# Redesigning a minibinder against the sulfurtransferase TusB

Let's begin with the surface that the binder covered on TusB, a sulfurtransferase from Gammaproteobacteria. It included a helix bearing both nonpolar and acidic side chains, some neighbouring strands and loops, and the tyrosine at the end of the chain.

Here is the target: MLHTVNKSPLTSSCLNNCLRAIGDNDGLLLIEDGVYGADKHQGLKLKPLPSGITVYALKADVEARGLMGRLSEDVRVIDDQEFVDLVVSHNASQSWY

And here is the starting binder, 83 residues long: SIPDEININAGQAPTFLRLLRRYFEDPSRRRILEKILTPEDLRKAERITVRFFSEGPPGVILSDEEIQVLSRVLLRLYNYFHQ

Structure prediction before any mutation:
Amino acid sequence: MLHTVNKSPLTSSCLNNCLRAIGDNDGLLLIEDGVYGADKHQGLKLKPLPSGITVYALKADVEARGLMGRLSEDVRVIDDQEFVDLVVSHNASQSWY
Amino acid sequence: SIPDEININAGQAPTFLRLLRRYFEDPSRRRILEKILTPEDLRKAERITVRFFSEGPPGVILSDEEIQVLSRVLLRLYNYFHQ
Repeated sequence: MLHTVNKSPLTSSCLNNCLRAIGDNDGLLLIEDGVYGADKHQGLKLKPLPSGITVYALKADVEARGLMGRLSEDVRVIDDQEFVDLVVSHNASQSWY
Repeated sequence: SIPDEININAGQAPTFLRLLRRYFEDPSRRRILEKILTPEDLRKAERITVRFFSEGPPGVILSDEEIQVLSRVLLRLYNYFHQ
């Protein structure tokens, strides 16, 4: 399951709701304001998470918000190609609003 | 895997549409779509994207035809990045 969150944890419970439902070996994709969830000063502590969870953040959104170098170490920054590859490799997704 | 054909399902479409929206909104990304899509598929994909986000994503239903358009766009982008 690929979970997508586009809202900041500072303004929305969407990330928290996602983390309560996320299971082993799921993916978490942070886009738009959701990338603030990966800011090590304000955002998600990525532990504890279920086993095998990968957290992705879209590079364009990270750069636009000045967050390069501020992300939690466990977050994988991805480009558009990797985003497309994630869509192709995950047969189910959940967008959190 | 790297398929010669991509057929997405309704569960994958919302995630792809979030990427596709930015491709229509960003001029440099829009030029990529213009290069790889027919004018008809470009118009169809843009209409699908606008409708999906203007109607509020929870509860938007995509038709089989709309899913087929999105599948073609995804394949074209996939090939663009993997060539």

The binder's first helix reached from target D80 and F83 across to E32 and Y97, while its fourth helix lay along the target helix from D80 to V88. A script made each change on the best design so far, which I'll call the incumbent. All the structures and effects on binding came from computation, with nothing measured at the bench.

## L74Y

Binder L74, in the fourth helix, rested against target V88. Changing it to tyrosine made predicted binding weaker. The tyrosine touched target V84, V87 and V88 and hydrogen-bonded to the backbone of V84, so extra contacts were no guarantee of improvement. Perhaps a bulky, polar-tipped side chain suited these valines less than leucine did.

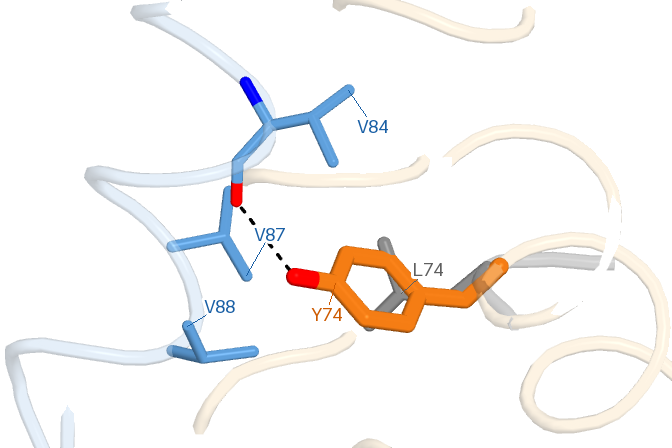
L74Y with target V84, V87 and V88, showing the old side chain in gray, the new one in orange and target residues in blue. Each close-up shows one of several predicted models, with close polar atoms joined by dashes; only those that persist from model to model count as bonds in the text.

## Y23F

In the first helix, binder Y23 leaned on target D80 and hydrogen-bonded to it. With phenylalanine there, computed binding stayed put. The ring still met D80 without the hydrogen bond, and binder L19 and R29 gained packing against target V84 and D80, respectively. Either the bond was worth little or those contacts compensated. The tyrosine stayed.

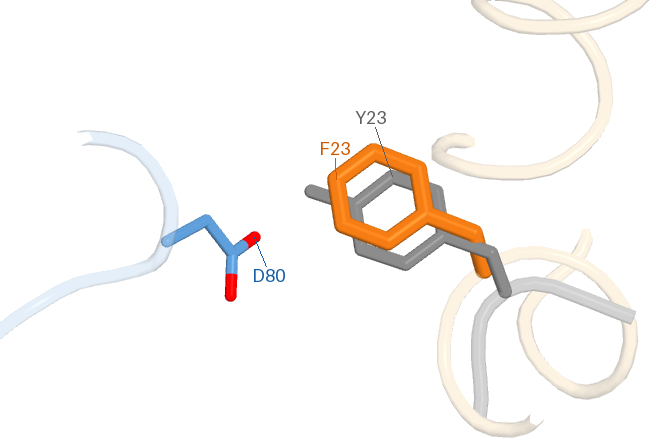
Y23F beside target D80.

## I2L

Next, binder I2, a loop residue with no lasting contact with the target, became leucine. Benchmarked against the incumbent, this variant ranked far higher for predicted binding and took its place. The leucine had no lasting contact either, so the contacts leave this large gain unexplained.

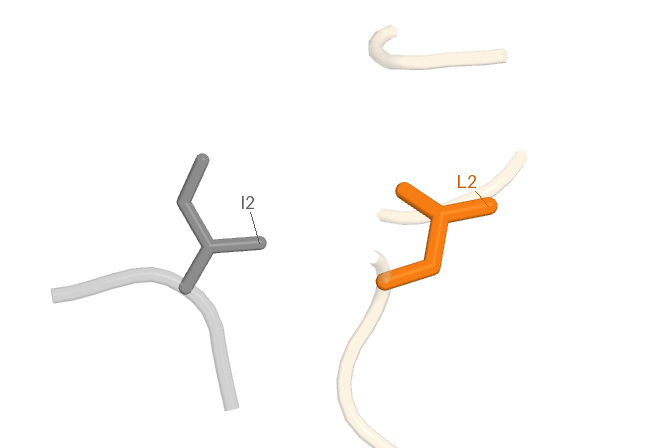
I2L, with the old binder laid onto the new pose and no target residue near enough to draw.

## Y78W

Binder Y78, in the fourth helix, lay against target V84 and V88. The tryptophan variant was predicted to bind less avidly than the incumbent. It kept V84 and found a hydrogen bond to target D85, but let go of V88. I'd infer that the polar contact did not repay the lost nonpolar packing.

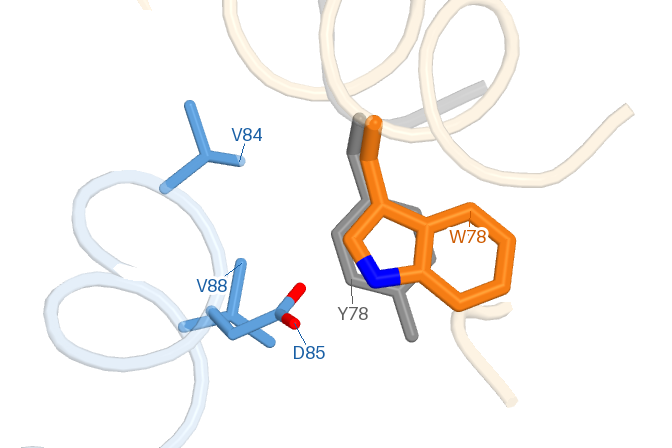
Y78W with target V84, D85 and V88.

## F81A

A turn further along, binder F81 covered target D80, Q81 and V84. Changing it to alanine made modelled binding far weaker. Alanine reached only target Q81, and binder Y23 lost its hydrogen bond to D80. Binder L19 and L74 picked up target V84 and V87, respectively, but that apparently could not replace the broad surface of the ring.

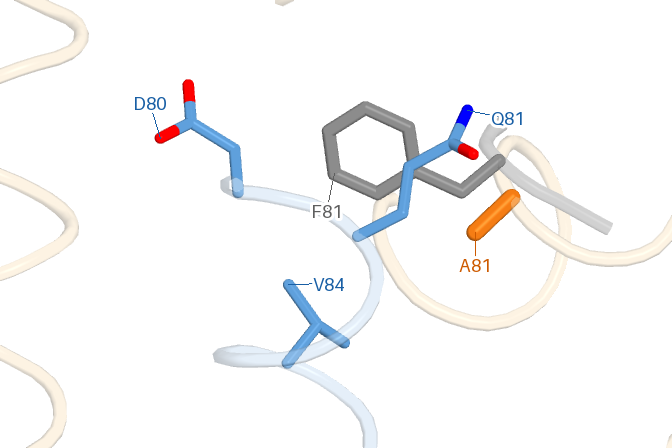
F81A with target D80, Q81 and V84.

## I6E

Binder I6 sat in a loop and just grazed target V88. When it became glutamate, predicted binding went down sharply. The glutamate found no stable partner, and binder Y78 lost its hold on V88. A charge may have been unwelcome beside this nonpolar cluster, or the isoleucine may have helped to position its neighbours.

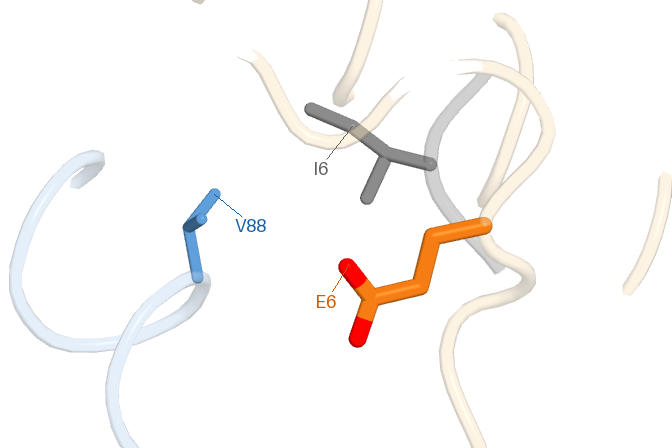
I6E near target V88.

## L74Q

Back in the fourth helix, binder L74, which touched target V88, became glutamine. Set against the incumbent, the variant ranked far lower for computed binding. Glutamine still touched V88, while binder Q12 stopped packing against target N91. The likely cost was pulling a polar amide out of water and setting it against a valine side chain, which offers no hydrogen bonds in return.

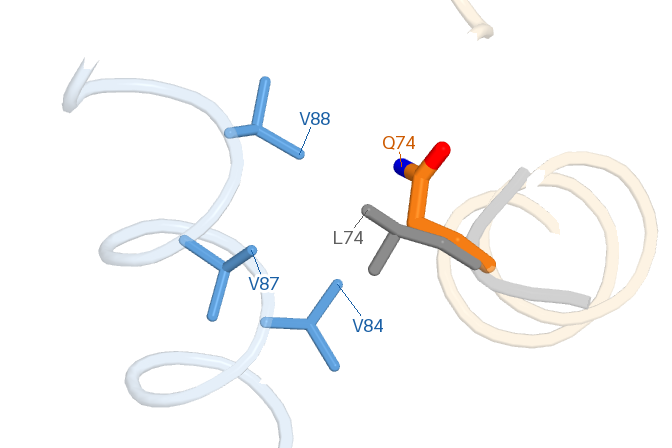
L74Q with target V84, V87 and V88.

## R21Q

Binder R21, in the first helix, formed a salt bridge with target E32. The glutamine variant was expected to bind about as well as the incumbent, which kept its place. Glutamine only brushed E32, so the bridge seemed to contribute little. That is common for exposed charge pairs, because water competes for both partners.

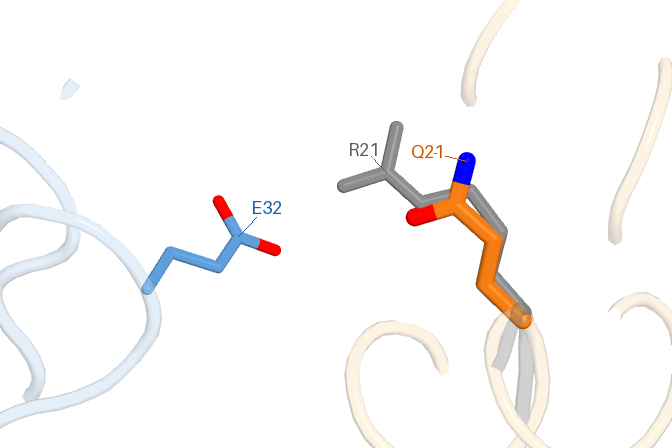
R21Q beside target E32.

## R18F

In the same helix, binder R18 hydrogen-bonded to target N6 and lay against N6, I31 and Y97. Changing it to phenylalanine made predicted binding stronger, and R18F joined I2L in the incumbent. The ring gave up the hydrogen bond, kept the packing and also touched target E32. A rigid, uncharged ring probably suited I31 and Y97 better than a flexible, charged chain did.

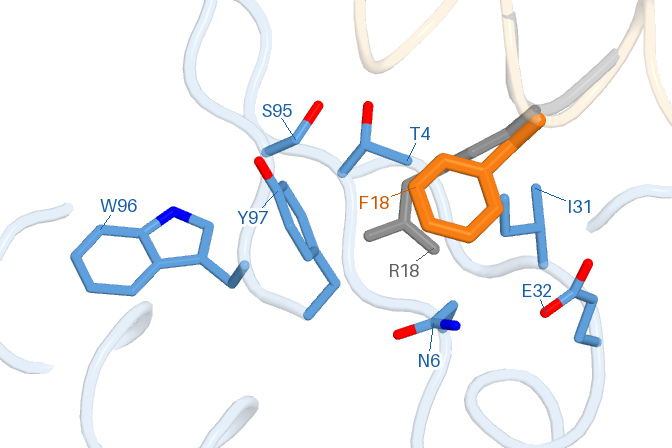
R18F among target T4, N6, I31, E32, S95, W96 and Y97.

## L74R

Now binder L74, still against target V88, became arginine. Modelled binding fell steeply. Arginine reached target V87 as well as V88, and binder R22 gained contact with target L58, but placing a charge against valines was probably expensive. Tyrosine, glutamine and arginine had all brought polar groups to this spot, and all had fared worse than leucine.

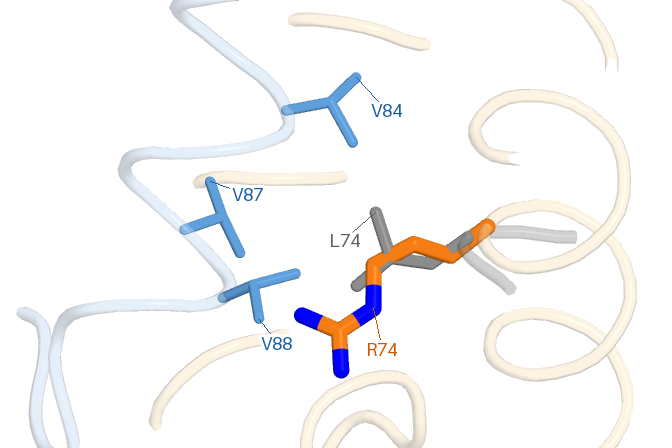
L74R with target V84, V87 and V88.

## F81Q

Binder F81, lying over target D80, Q81 and V84, was changed to glutamine. This variant ranked below the incumbent for predicted binding. The new side chain touched target Q81 and V84 and hydrogen-bonded to target D85 and the backbone of target Q81. Some packing appeared elsewhere, but binder Q12 lost its hydrogen bond to the backbone of target V87, and binder Y23 its bond to target D80. As with alanine, the ring's broad coverage seemed hard to replace.

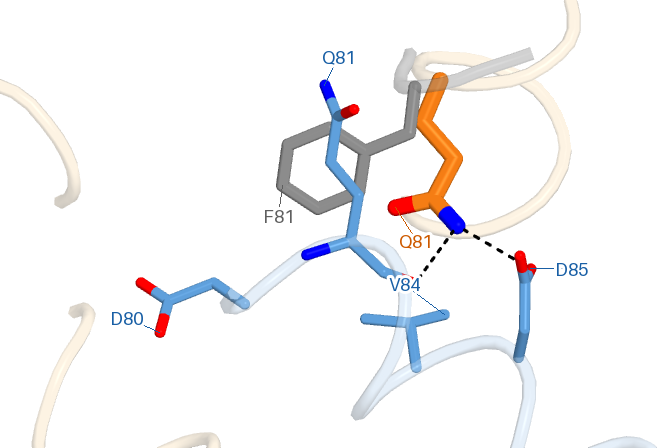
Binder F81Q with target D80, Q81, V84 and D85.

## P57M

Binder P57, in a loop, sat against target Y97 and hydrogen-bonded to it through the binder's backbone. The methionine variant was predicted to bind about as avidly as the incumbent, so proline stayed. Both interactions survived, which suggests that neither required the proline ring.

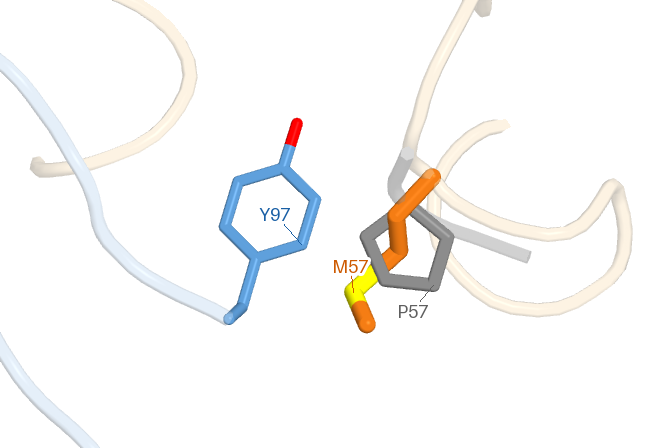
P57M beside target Y97.

## P14I

Binder P14, in the first helix, also rested on target Y97. Changing it to isoleucine made computed binding stronger, and the change was carried forward with I2L and R18F. Isoleucine itself only skimmed target S95 and Y97, but binder Q12, T15 and L19 gained packing against target H90, V87 and D80, respectively. Proline constrains the backbone, so replacing it may have let the helix settle more closely onto the target.

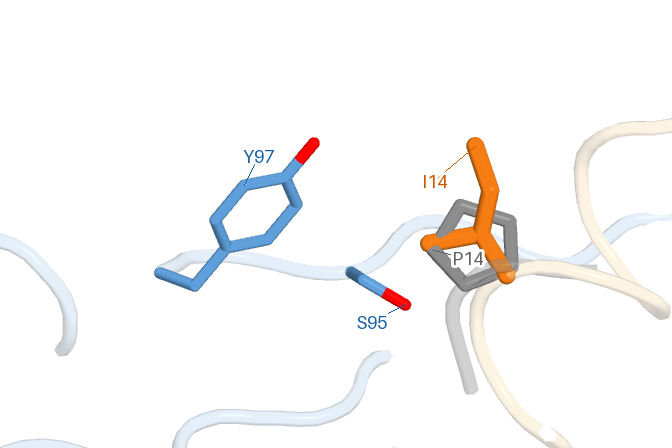
P14I with target S95 and Y97.

## Y78F

Binder Y78, against target V84 and V88, next became phenylalanine. Predicted binding held steady, and the incumbent stood. The ring kept both valines, so the hydroxyl appeared dispensable. Taken with the tryptophan variant, this pointed to the ring's size and fit as the features that mattered.

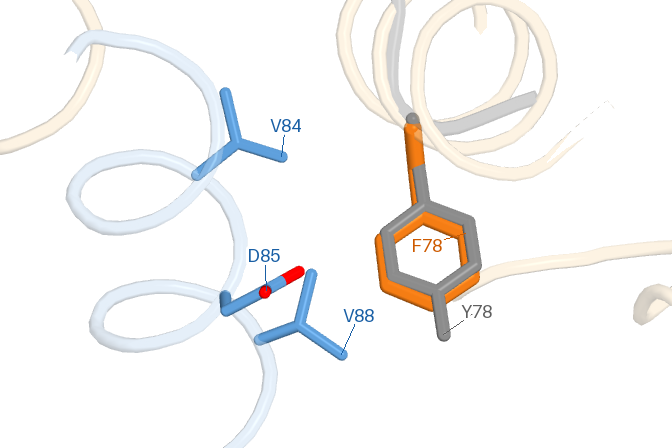
Y78F with target V84, D85 and V88.

## N9Y

Binder N9, in the loop before the first helix, hydrogen-bonded to the backbone of target N91. The tyrosine variant ranked level with the incumbent for modelled binding and was not kept. Packing against N91 replaced the hydrogen bond. Binder I14 and P57 gained interactions with target Y97, while binder T15 lost target V87, and these shifts may have cancelled out.

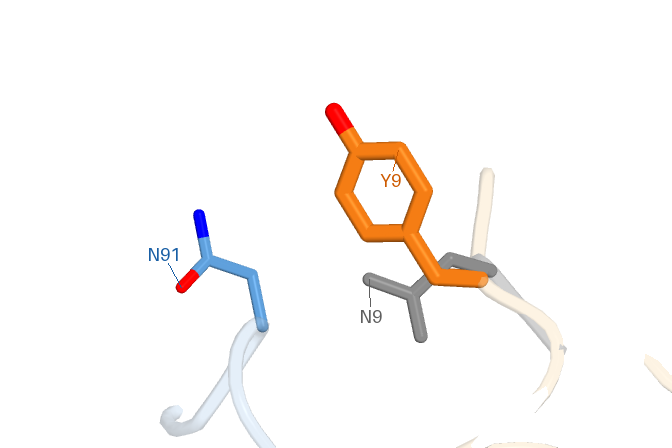
N9Y beside target N91.

## R21E

Here binder R21, the salt-bridge partner of target E32, became glutamate, reversing its charge. The variant was expected to bind about as well as the incumbent, and arginine remained. Like charges now sat close together, and binder T15 slipped off target V87, yet no clear penalty followed. As with glutamine, water may have muted the electrostatics here.

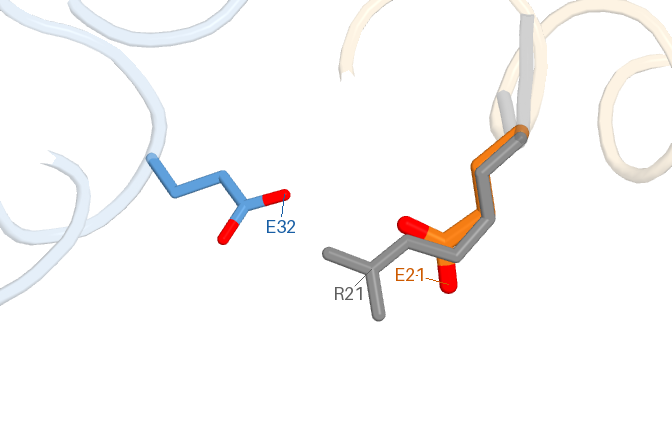
R21E beside target E32.

## N9F

Binder N9, bonded to the backbone of target N91, was then changed to phenylalanine. That made no real difference to predicted binding, so asparagine stayed. The ring lay against N91, binder P57 gained a backbone hydrogen bond to target Y97, and target V87 exchanged contact with binder T15 for binder L74. Again, packing seemed able to stand in for the asparagine's hydrogen bond.

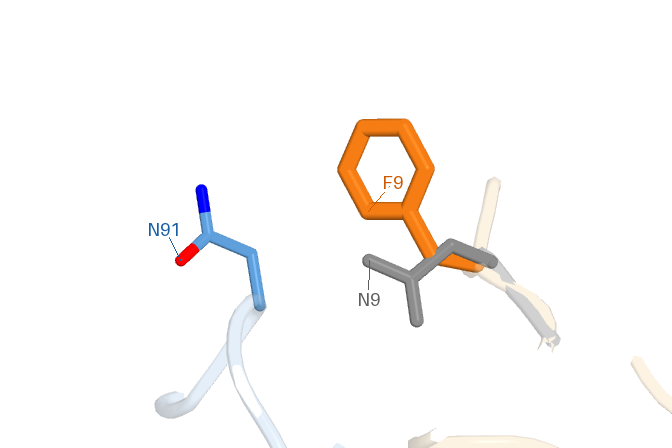
N9F beside target N91.

## D41E

Binder D41, in the third helix, had no persistent contact with the target. With glutamate there, computed binding stayed where it was, and so did the incumbent. Glutamate found no partner on the target either, and keeping the same charge away from the interface presumably altered little.

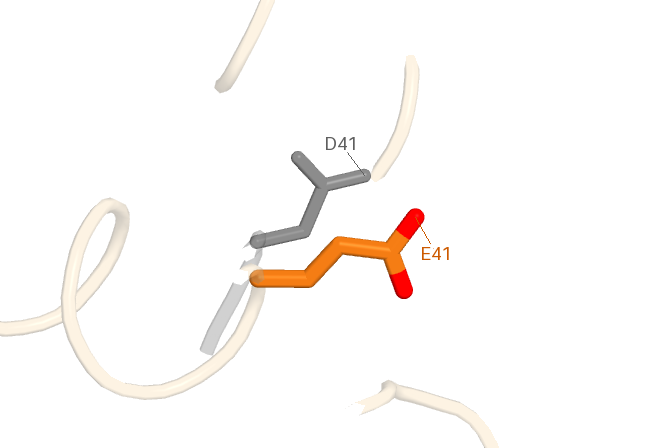
D41E, with no target residue near enough to draw.

## I2L+P14I+R18F

The best design overall carried I2L+P14I+R18F. It ranked far above the start for predicted binding, and its interface was modelled with confidence.

Here is its sequence: SLPDEININAGQAITFLFLLRRYFEDPSRRRILEKILTPEDLRKAERITVRFFSEGPPGVILSDEEIQVLSRVLLRLYNYFHQ

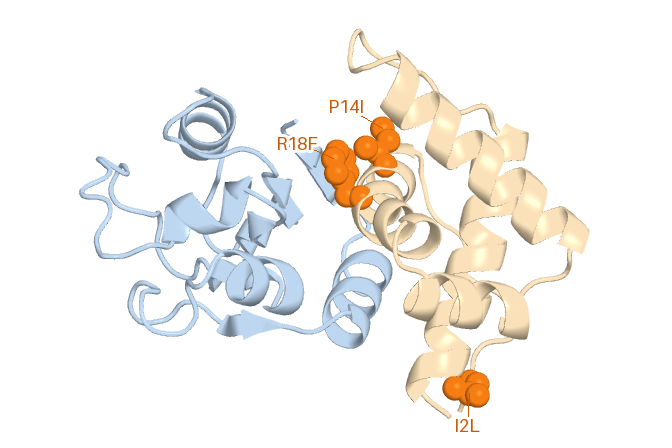
The whole I2L+P14I+R18F complex, with the target in pale blue, the binder in pale orange and the changed side chains as orange spheres.

So what did TusB want from a binder? Above all, the predictions favored well-fitted nonpolar side chains around target V84 and V88. On the binder, that meant leucine at 74, tyrosine or phenylalanine at 78, phenylalanine at 81 and isoleucine at 6. They also favored phenylalanine at binder 18, against target N6, I31 and Y97, along with isoleucine over proline at binder 14 and, for reasons unknown, leucine at binder 2.

Polar contacts surrounded that packing. Binder Q12 bonded to the backbone of target V87 and H90, binder T15 to target S93 and S95, and binder R22, R29 and H82 to target D61, D80 and D85, respectively, though none of those binder residues was tested. Binder positions 9, 21, 23, 41 and 57 tolerated the changes tried.

The predictions argued against polar or charged groups at binder 74, glutamate at 6, tryptophan at 78, and a small or polar replacement for the ring at 81. Along this target helix, they favored keeping the nonpolar fit even when a change offered a new hydrogen bond.